Client: What surface of the target does this binder cover?

Consultant: A largely helical patch, hydrophobic in the middle and charged at the edges, on a metal-dependent transcriptional regulator from a Clostridiaceae bacterium. All structures and binding changes here are computed predictions, not observations.

Client: The target sequence is: MGLLESGQNYLENIYILQQKQGLVRSVDLANAMGFSKPSVSRAVHLLADDGYLEFSDSGNLILTETGHKVAKNIYERHMFLAEYFMAMGVSEETAYDDACRLEYHISEETMERLKLHTINCALNCPKASSEKFFNFNKEKIQDLENFDPGKITALNDEQQ

The starting 87-residue minibinder is: SEAKKIILEIVEKYKNKELSFVQLVFILTAIGRELLEAKNKEKTQEVIKFIKKIIEEEEEDEENSDPFLIIFLKKLVDFLKRKIKKQ

The two are predicted to dock like this:
Amino acid sequence: MGLLESGQNYLENIYILQQKQGLVRSVDLANAMGFSKPSVSRAVHLLADDGYLEFSDSGNLILTETGHKVAKNIYERHMFLAEYFMAMGVSEETAYDDACRLEYHISEETMERLKLHTINCALNCPKASSEKFFNFNKEKIQDLENFDPGKITALNDEQQ
Amino acid sequence: SEAKKIILEIVEKYKNKELSFVQLVFILTAIGRELLEAKNKEKTQEVIKFIKKIIEEEEEDEENSDPFLIIFLKKLVDFLKRKIKKQ
């Protein structure tokens, strides 16, 4: 059974904060999650007792190897579900909200089948995936080093 | 080989969690389709060999192997191989 949804939510938020700012304190976590500091303090101490996180000498929250694996898995579910919904045409705000609600409740079997379905859709439906996906993800694609938007446009122009 | 550089960069950004699995799948598939549209079998075969190297390196990573990255890359290779034979 292991860790409950609430504990996974705390671990995911610590993981996200570490990516954004490096060092994470309980007050950062409380602010990010909209919870009171006493509630966050209780939760992080329980997670530490269970071996999912530690406190540094400076009081920073540090994920253990086990905590990191849990947090990374939930974060990957979050990103996958949000992008899956946006690829279907769901708005960005709605897609992330729905992903946030679903990521703790979907079975691993269903997640695996959604990933396989994504692969099959991409390989079997080239025209719709090329143009709509490129426009939807324009900023993220343009941040890639050595990426030239003209090459992607040339791809799509040949299909027209 | 600009296609190889782009493919490697996309895979590395996915592994670093800067791209989602959905983004990985659709972007690499689009690049693969560009290679096929150019009808350059030699360049496409070079890219296939490069992707196979990526698969081997991922399979050798005992702690951080990503099974769905491997599944996708293998299906992409099979897809490219089939389309080249039809050309």
């Amino acid at each position: 059974m292991g860790l409950l949804e609430s504990g996974q939510n705390y671990l995911e938020n610590i993981y996200i904060l570490q990516q954004k700012q490096g060092l994470v304190r309980s007050v950062d976590l409380a602010n990010a999650m909209g919870f009171s500091k006493p509630s966050v303090s209780r939760a992080v101490h329980l997670l530490a007792d269970d071996g999912y996180l530690e406190f540094s000498d400076s009081g920073n929250l540090i994920l253990t190897e086990t905590g990191h694996k849990v947090a990374k898995n939930i974060y990957e579910r979050h990103m996958f579900l949000a992008e899956y919904f946006m690829a279907m045409g769901v708005s960005e705000e709605t897609a992330y909200d729905d992903a946030c609600r679903l990521e703790y409740h979907i079975s691993e079997e269903t997640m695996e089948r959604l990933k396989l379905h994504t692969i099959n859709c991409a390989l079997n439906c080239p025209k719709a995936s090329s143009e709509k996906f490129f426009n939807f993800n324009k900023e993220k694609i343009q941040d890639l080093e050595n990426f030239d938007p003209g090459k992607i446009t040339a791809l799509n122009d040949e299909q027209q | 080989s600009e296609a190889k550089k782009i493919i490697l960069e996309i895979v590395e950004k996915y592994k670093n969690k800067e791209l989602s699995f959905v983004q990985l799948v659709f972007i690499l598939t689009a690049i693969g389709r560009e290679l096929l549209e150019a009808k350059n079998k030699e360049k496409t075969q070079e890219v296939i060999k490069f992707i196979k190297k990526i698969i081997e390196e991922e399979e050798e990573d005992e702690e951080n192997s990503d099974p769905f990255l491997i599944i996708f890359l293998k299906k992409l290779v099979d897809f490219l191989k089939r389309k080249i034979k039809k050309q």

How do they meet?

Consultant: The binder's second helix lays Phe21, Val22, Val25, Phe26 and Thr29 across a surface including target Phe80, Thr118, Ile119, Ala122 and Leu123. Its fourth helix adds Phe68, Phe72, Lys75 and Phe79. Each trial changes the best design so far, the incumbent, and is judged against it.

Client: What does I6V+F21H+E34L+F79L do?

Consultant: It is predicted to be strongly deleterious, leaving no reliable binding pose. Binder Phe21 normally rests on target Phe80, Lys115 and Ile119, and Phe79 on target Leu123, while Ile6 and Glu34 lack steady partners. Polar histidine may suit that greasy site poorly, but no change is isolated.

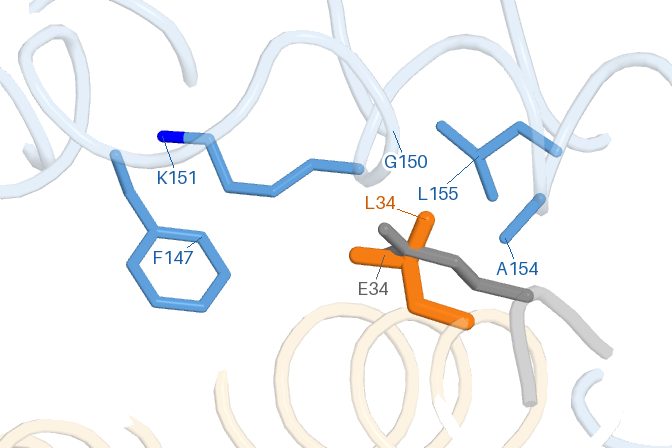
E34L near target Phe147 and Lys151, with the old side chain gray, the new one orange and target residues blue. Here and below, any dashes link polar atoms that lie close in one sampled model; some don't hold up in repeat predictions, and the text doesn't count them.

Client: And E2K+A30L+F68W+L76V?

Consultant: The set is predicted to be neutral, so the incumbent stays. Binder Trp68 keeps phenylalanine's target partners, Glu112, Lys115 and Leu116. Binder Leu30 gains contacts around target Phe134, while Lys2 forfeits a salt bridge to target Lys151, so gains and losses may cancel.

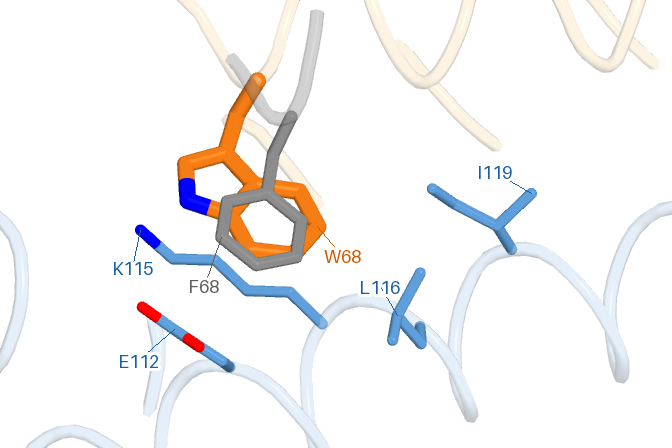
F68W beside target Glu112, Lys115 and Leu116.

Client: What about Q23R?

Consultant: The modelled interface improves, and this becomes the incumbent. In the binder's second helix, Gln23 touches target Glu83 and hydrogen-bonds to Asn137. Arginine trades that bond for a salt bridge with Glu83, which probably outweighs having target Lys140's positive charge nearby.

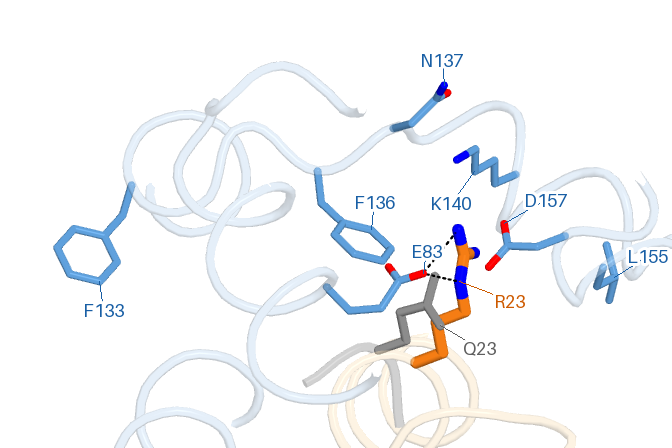
Q23R with target Glu83, Asn137 and Lys140.

Client: How does F26M fare?

Consultant: It is predicted to be harmless but is not kept. Binder Phe26 lies against target Thr118, Ala122 and Phe134, whereas methionine finds Phe133. One hydrophobic contact can apparently stand in for another here.

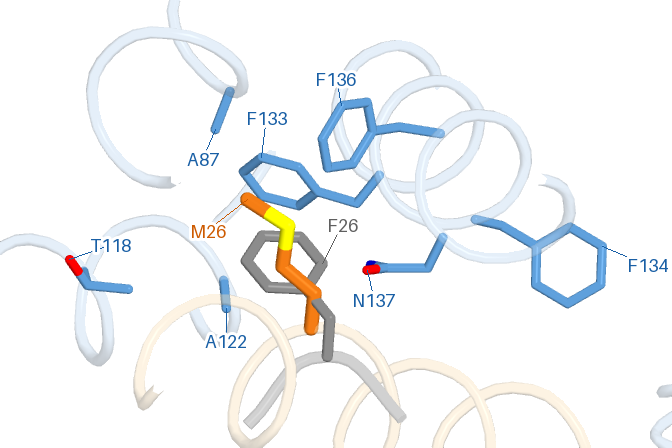
F26M among target Thr118, Ala122, Phe133 and Phe134.

Client: What comes of F21Y+R23H+I27L+F72Y?

Consultant: That design is less likely to bind, by the model. Binder His23 hydrogen-bonds to target Glu83 but loses the salt bridge. Both tyrosines keep the old contacts, bringing hydroxyls toward a hydrophobic surface around target Ile119. Either cost might outweigh binder Leu27's added packing.

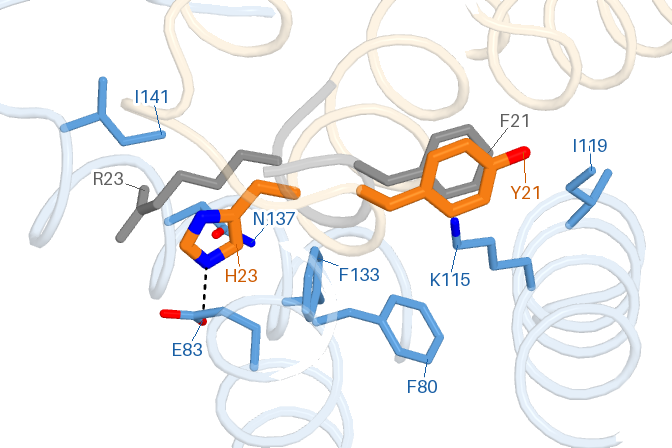
R23H and F21Y with target Phe80, Glu83 and Ile119.

Client: And S20G?

Consultant: This change is expected to enhance affinity, and it joins Q23R in the incumbent. Binder Ser20, in the loop before the second helix, leans on target Met79 and Glu83. With glycine, the backbone at binder positions 20, 22 and 23 hydrogen-bonds to Glu83. Removing the side chain plausibly lets the carboxylate approach the helix's start, where backbone amides need partners.

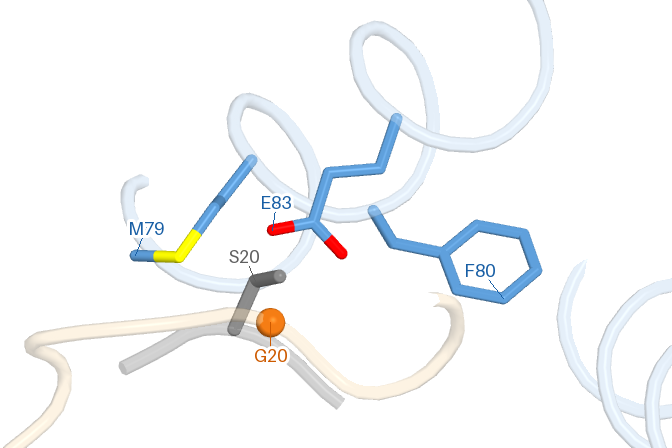
S20G beside target Met79, Phe80 and Glu83.

Client: What happens with E2R+L19Q+F26W+E34M?

Consultant: The modelled interface deteriorates sharply, and the binder cannot be placed with confidence. Tryptophan may be too bulky for binder Phe26's seat on target Thr118, Ala122 and Phe133. However, the other changes could contribute, including replacement of binder Glu34, which touches target Ile152.

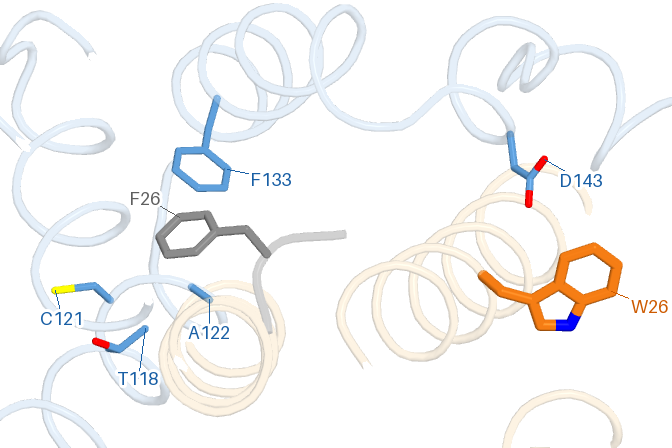
F26W laid onto the earlier design's pose, near target Thr118, Ala122 and Phe133.

Client: How about R23P+F26V+F68H+I71Y?

Consultant: It is expected to reduce affinity. Binder Pro23 has neither a charge nor an amide hydrogen, and its salt bridge and backbone bond to target Glu83 vanish. The smaller Val26 loses target Thr118 and Ala122. These losses may outweigh binder His68's new hydrogen bond to target Glu112 and Tyr71's extra packing.

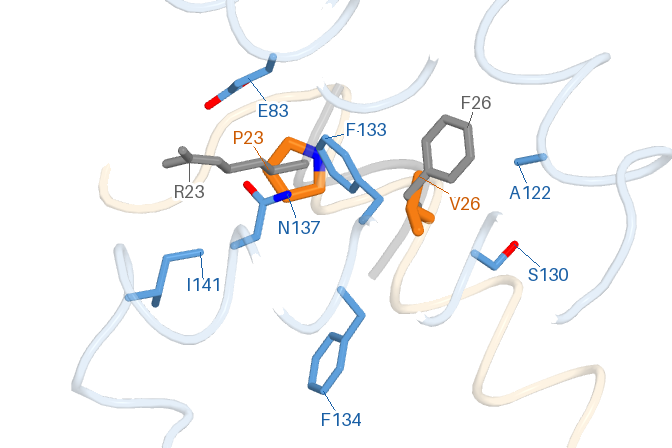
R23P and F26V with target Glu83, Ala122 and Phe133.

Client: What does K13M+L19M+R33Y+N40Q give?

Consultant: The modelled interface holds level, though the pose shifts, and the incumbent stands. Binder Arg33 hydrogen-bonds to the backbone of target Ala122, Leu123 and Cys125; tyrosine retains only the Leu123 bond. The methionines merely graze the target, and binder Gln40 has no steady partner.

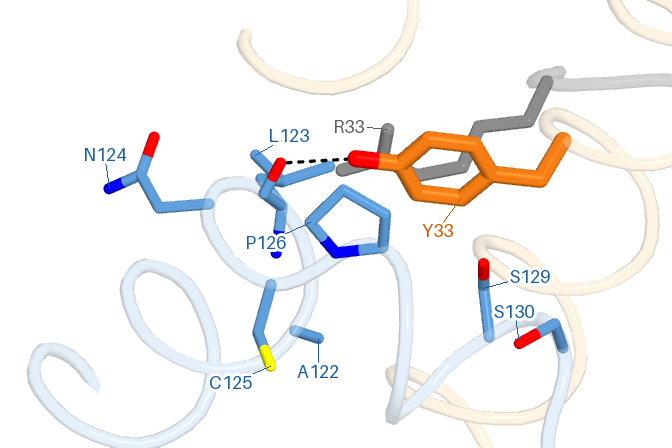
R33Y near target Ala122, Leu123 and Cys125.

Client: And K13L alone?

Consultant: It is predicted to be neutral and is set aside. In the binder's first helix, Lys13 has no lasting contact. Leucine reaches target Lys140 and Ile141, but binder Ile27 loses target Leu144, perhaps offsetting the gain.

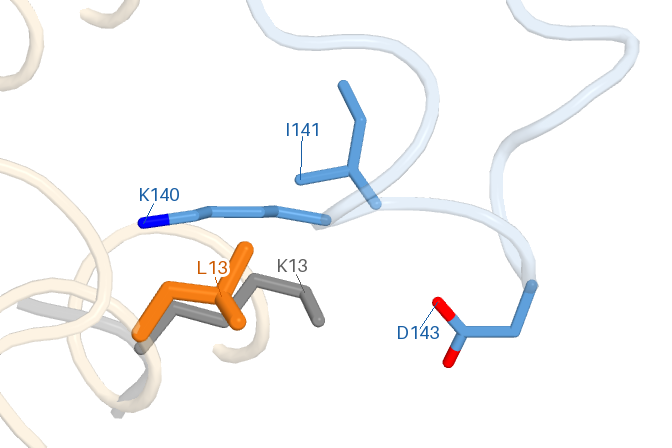
K13L beside target Lys140 and Ile141.

Client: What about the charge reversal E18K?

Consultant: Binding is about as likely as before, by the model. Neither side chain at this binder loop position engages the target steadily, which may explain the indifference to charge.

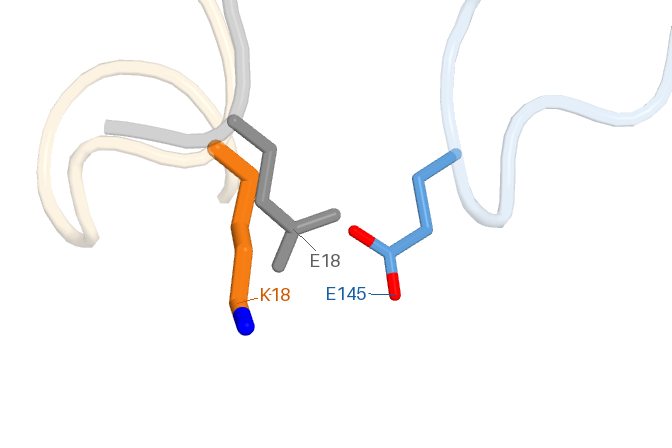
E18K with target Glu145.

Client: How does I27T do?

Consultant: Expected affinity hardly moves. In the binder's second helix, Ile27 touches target Leu144; threonine instead meets Phe134 and uses its polarity to hydrogen-bond with Asn137, seemingly an even exchange.

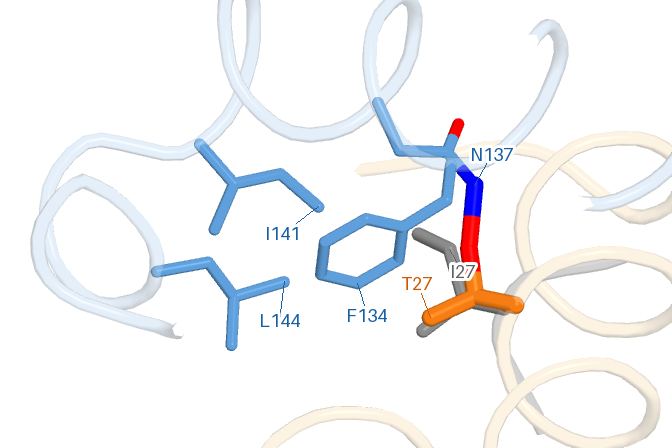
I27T among target Phe134, Asn137 and Leu144.

Client: And L19Y?

Consultant: The prediction is neutral. Like leucine, tyrosine in this binder loop only brushes target Met79 and Glu83, and it adds just a glancing contact with Leu144. The incumbent still carries only Q23R+S20G.

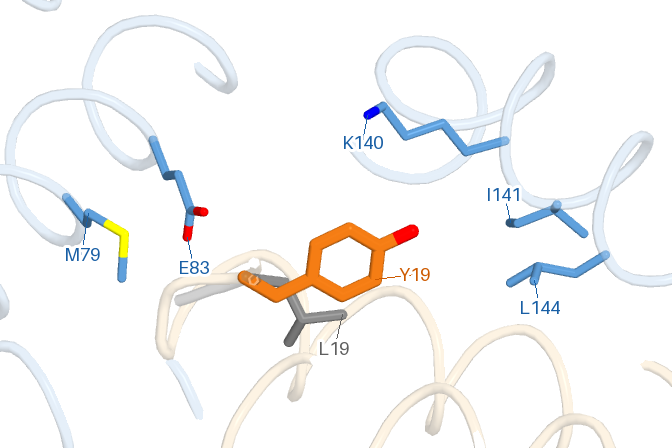
L19Y near target Met79, Glu83 and Leu144.

Client: What does G20K do?

Consultant: It is predicted to be very harmful. Lysine presses against target Met79 and Glu83, the pose moves, and binder positions 20 and 22 lose their backbone bonds to Glu83. Since serine also trails glycine, a side chain here probably obstructs that close approach.

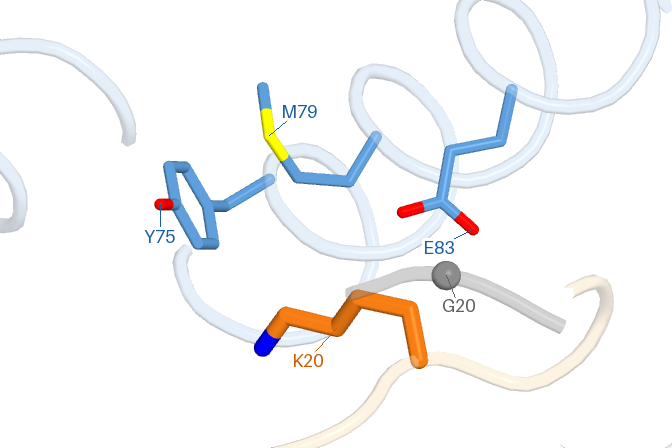
G20K beside target Tyr75, Met79 and Glu83.

Client: What about K43M?

Consultant: The change is predicted to be harmless, without benefit. Position 43, in the binder's third helix, makes no persistent target contact with either residue.

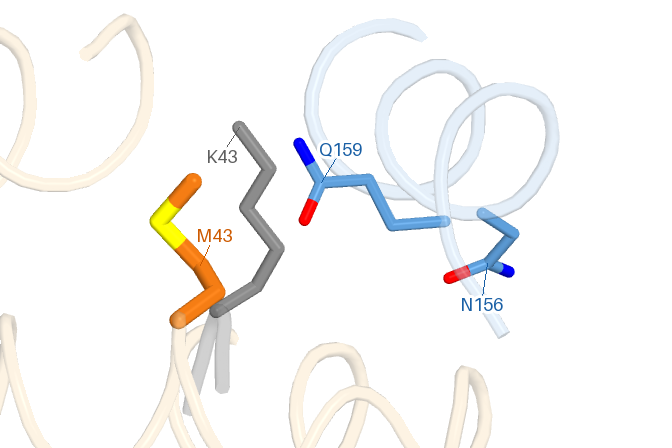
K43M with target Asn156 and Gln159.

Client: And F79M?

Consultant: The modelled interface is about as good, and the incumbent remains. Methionine in the binder's fourth helix covers target Leu123 as phenylalanine does, suggesting that this contact needs no aromatic ring.

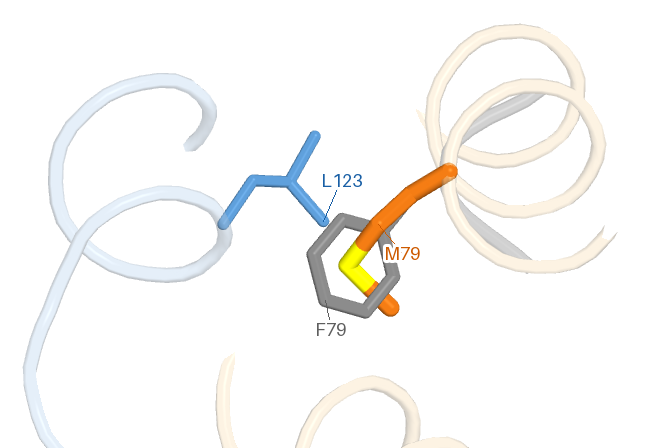
F79M beside target Leu123.

Client: How does K13L+K17G+E18K+I27T fare?

Consultant: The combination is predicted to be beneficial and becomes the incumbent. Binder Lys17's salt bridge to target Glu76 gives way to a backbone hydrogen bond from Gly17 to target Tyr75. The pose shifts, with binder Leu13 settling on target Leu144 and Glu145, while Lys18 and Thr27 make only faint contacts. Those three changes are each neutral alone, which points to the loop glycine or to cooperation among them; K17G is never tried by itself.

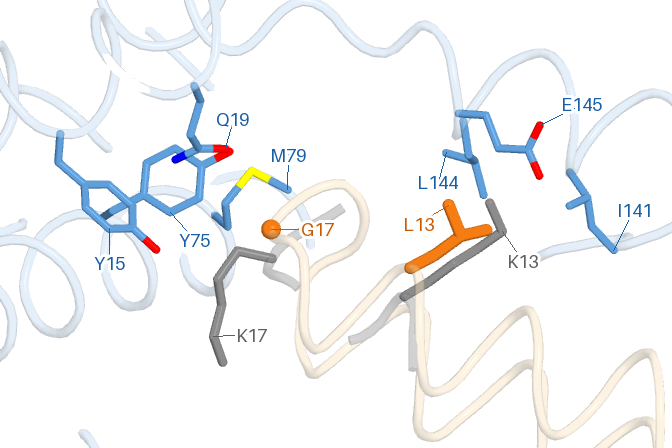
K17G and K13L with target Tyr75, Leu144 and Glu145.

Client: Which design is best overall?

Consultant: That one, carrying K13L+K17G+E18K+S20G+Q23R+I27T. By the model, it is far more likely to bind than the starting design, and its interface is confidently predicted. Its sequence is: SEAKKIILEIVELYKNGKLGFVRLVFTLTAIGRELLEAKNKEKTQEVIKFIKKIIEEEEEDEENSDPFLIIFLKKLVDFLKRKIKKQ

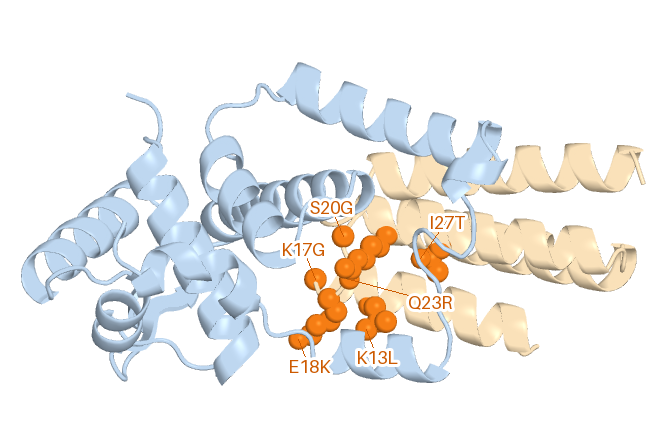
The whole final complex, with the target pale blue, the binder pale orange and side chains that differ from the start as orange spheres.

Client: So what does this target want from a binder?

Consultant: The predictions favor a hydrophobic face, with binder Phe21, Val22, Val25, Phe26, Phe68, Phe72 and Phe79 covering target Phe80 and the helix from Glu112 to Leu123. Methionine is tolerated at binder position 26 or 79, and Arg33 bonds to target backbone at the edge.

The clearest predicted gains center on target Glu83: glycine at binder position 20 for backbone hydrogen bonds, and arginine at 23 for a salt bridge. Binder Gly17 and Leu13 are favored as part of their combination, while single changes at 18, 19 and 43 make little difference.

Avoid a side chain at position 20, especially lysine. Histidine or proline at 23, polar rings at 21, and tryptophan or valine at 26 also warrant caution, although each appears only alongside other changes.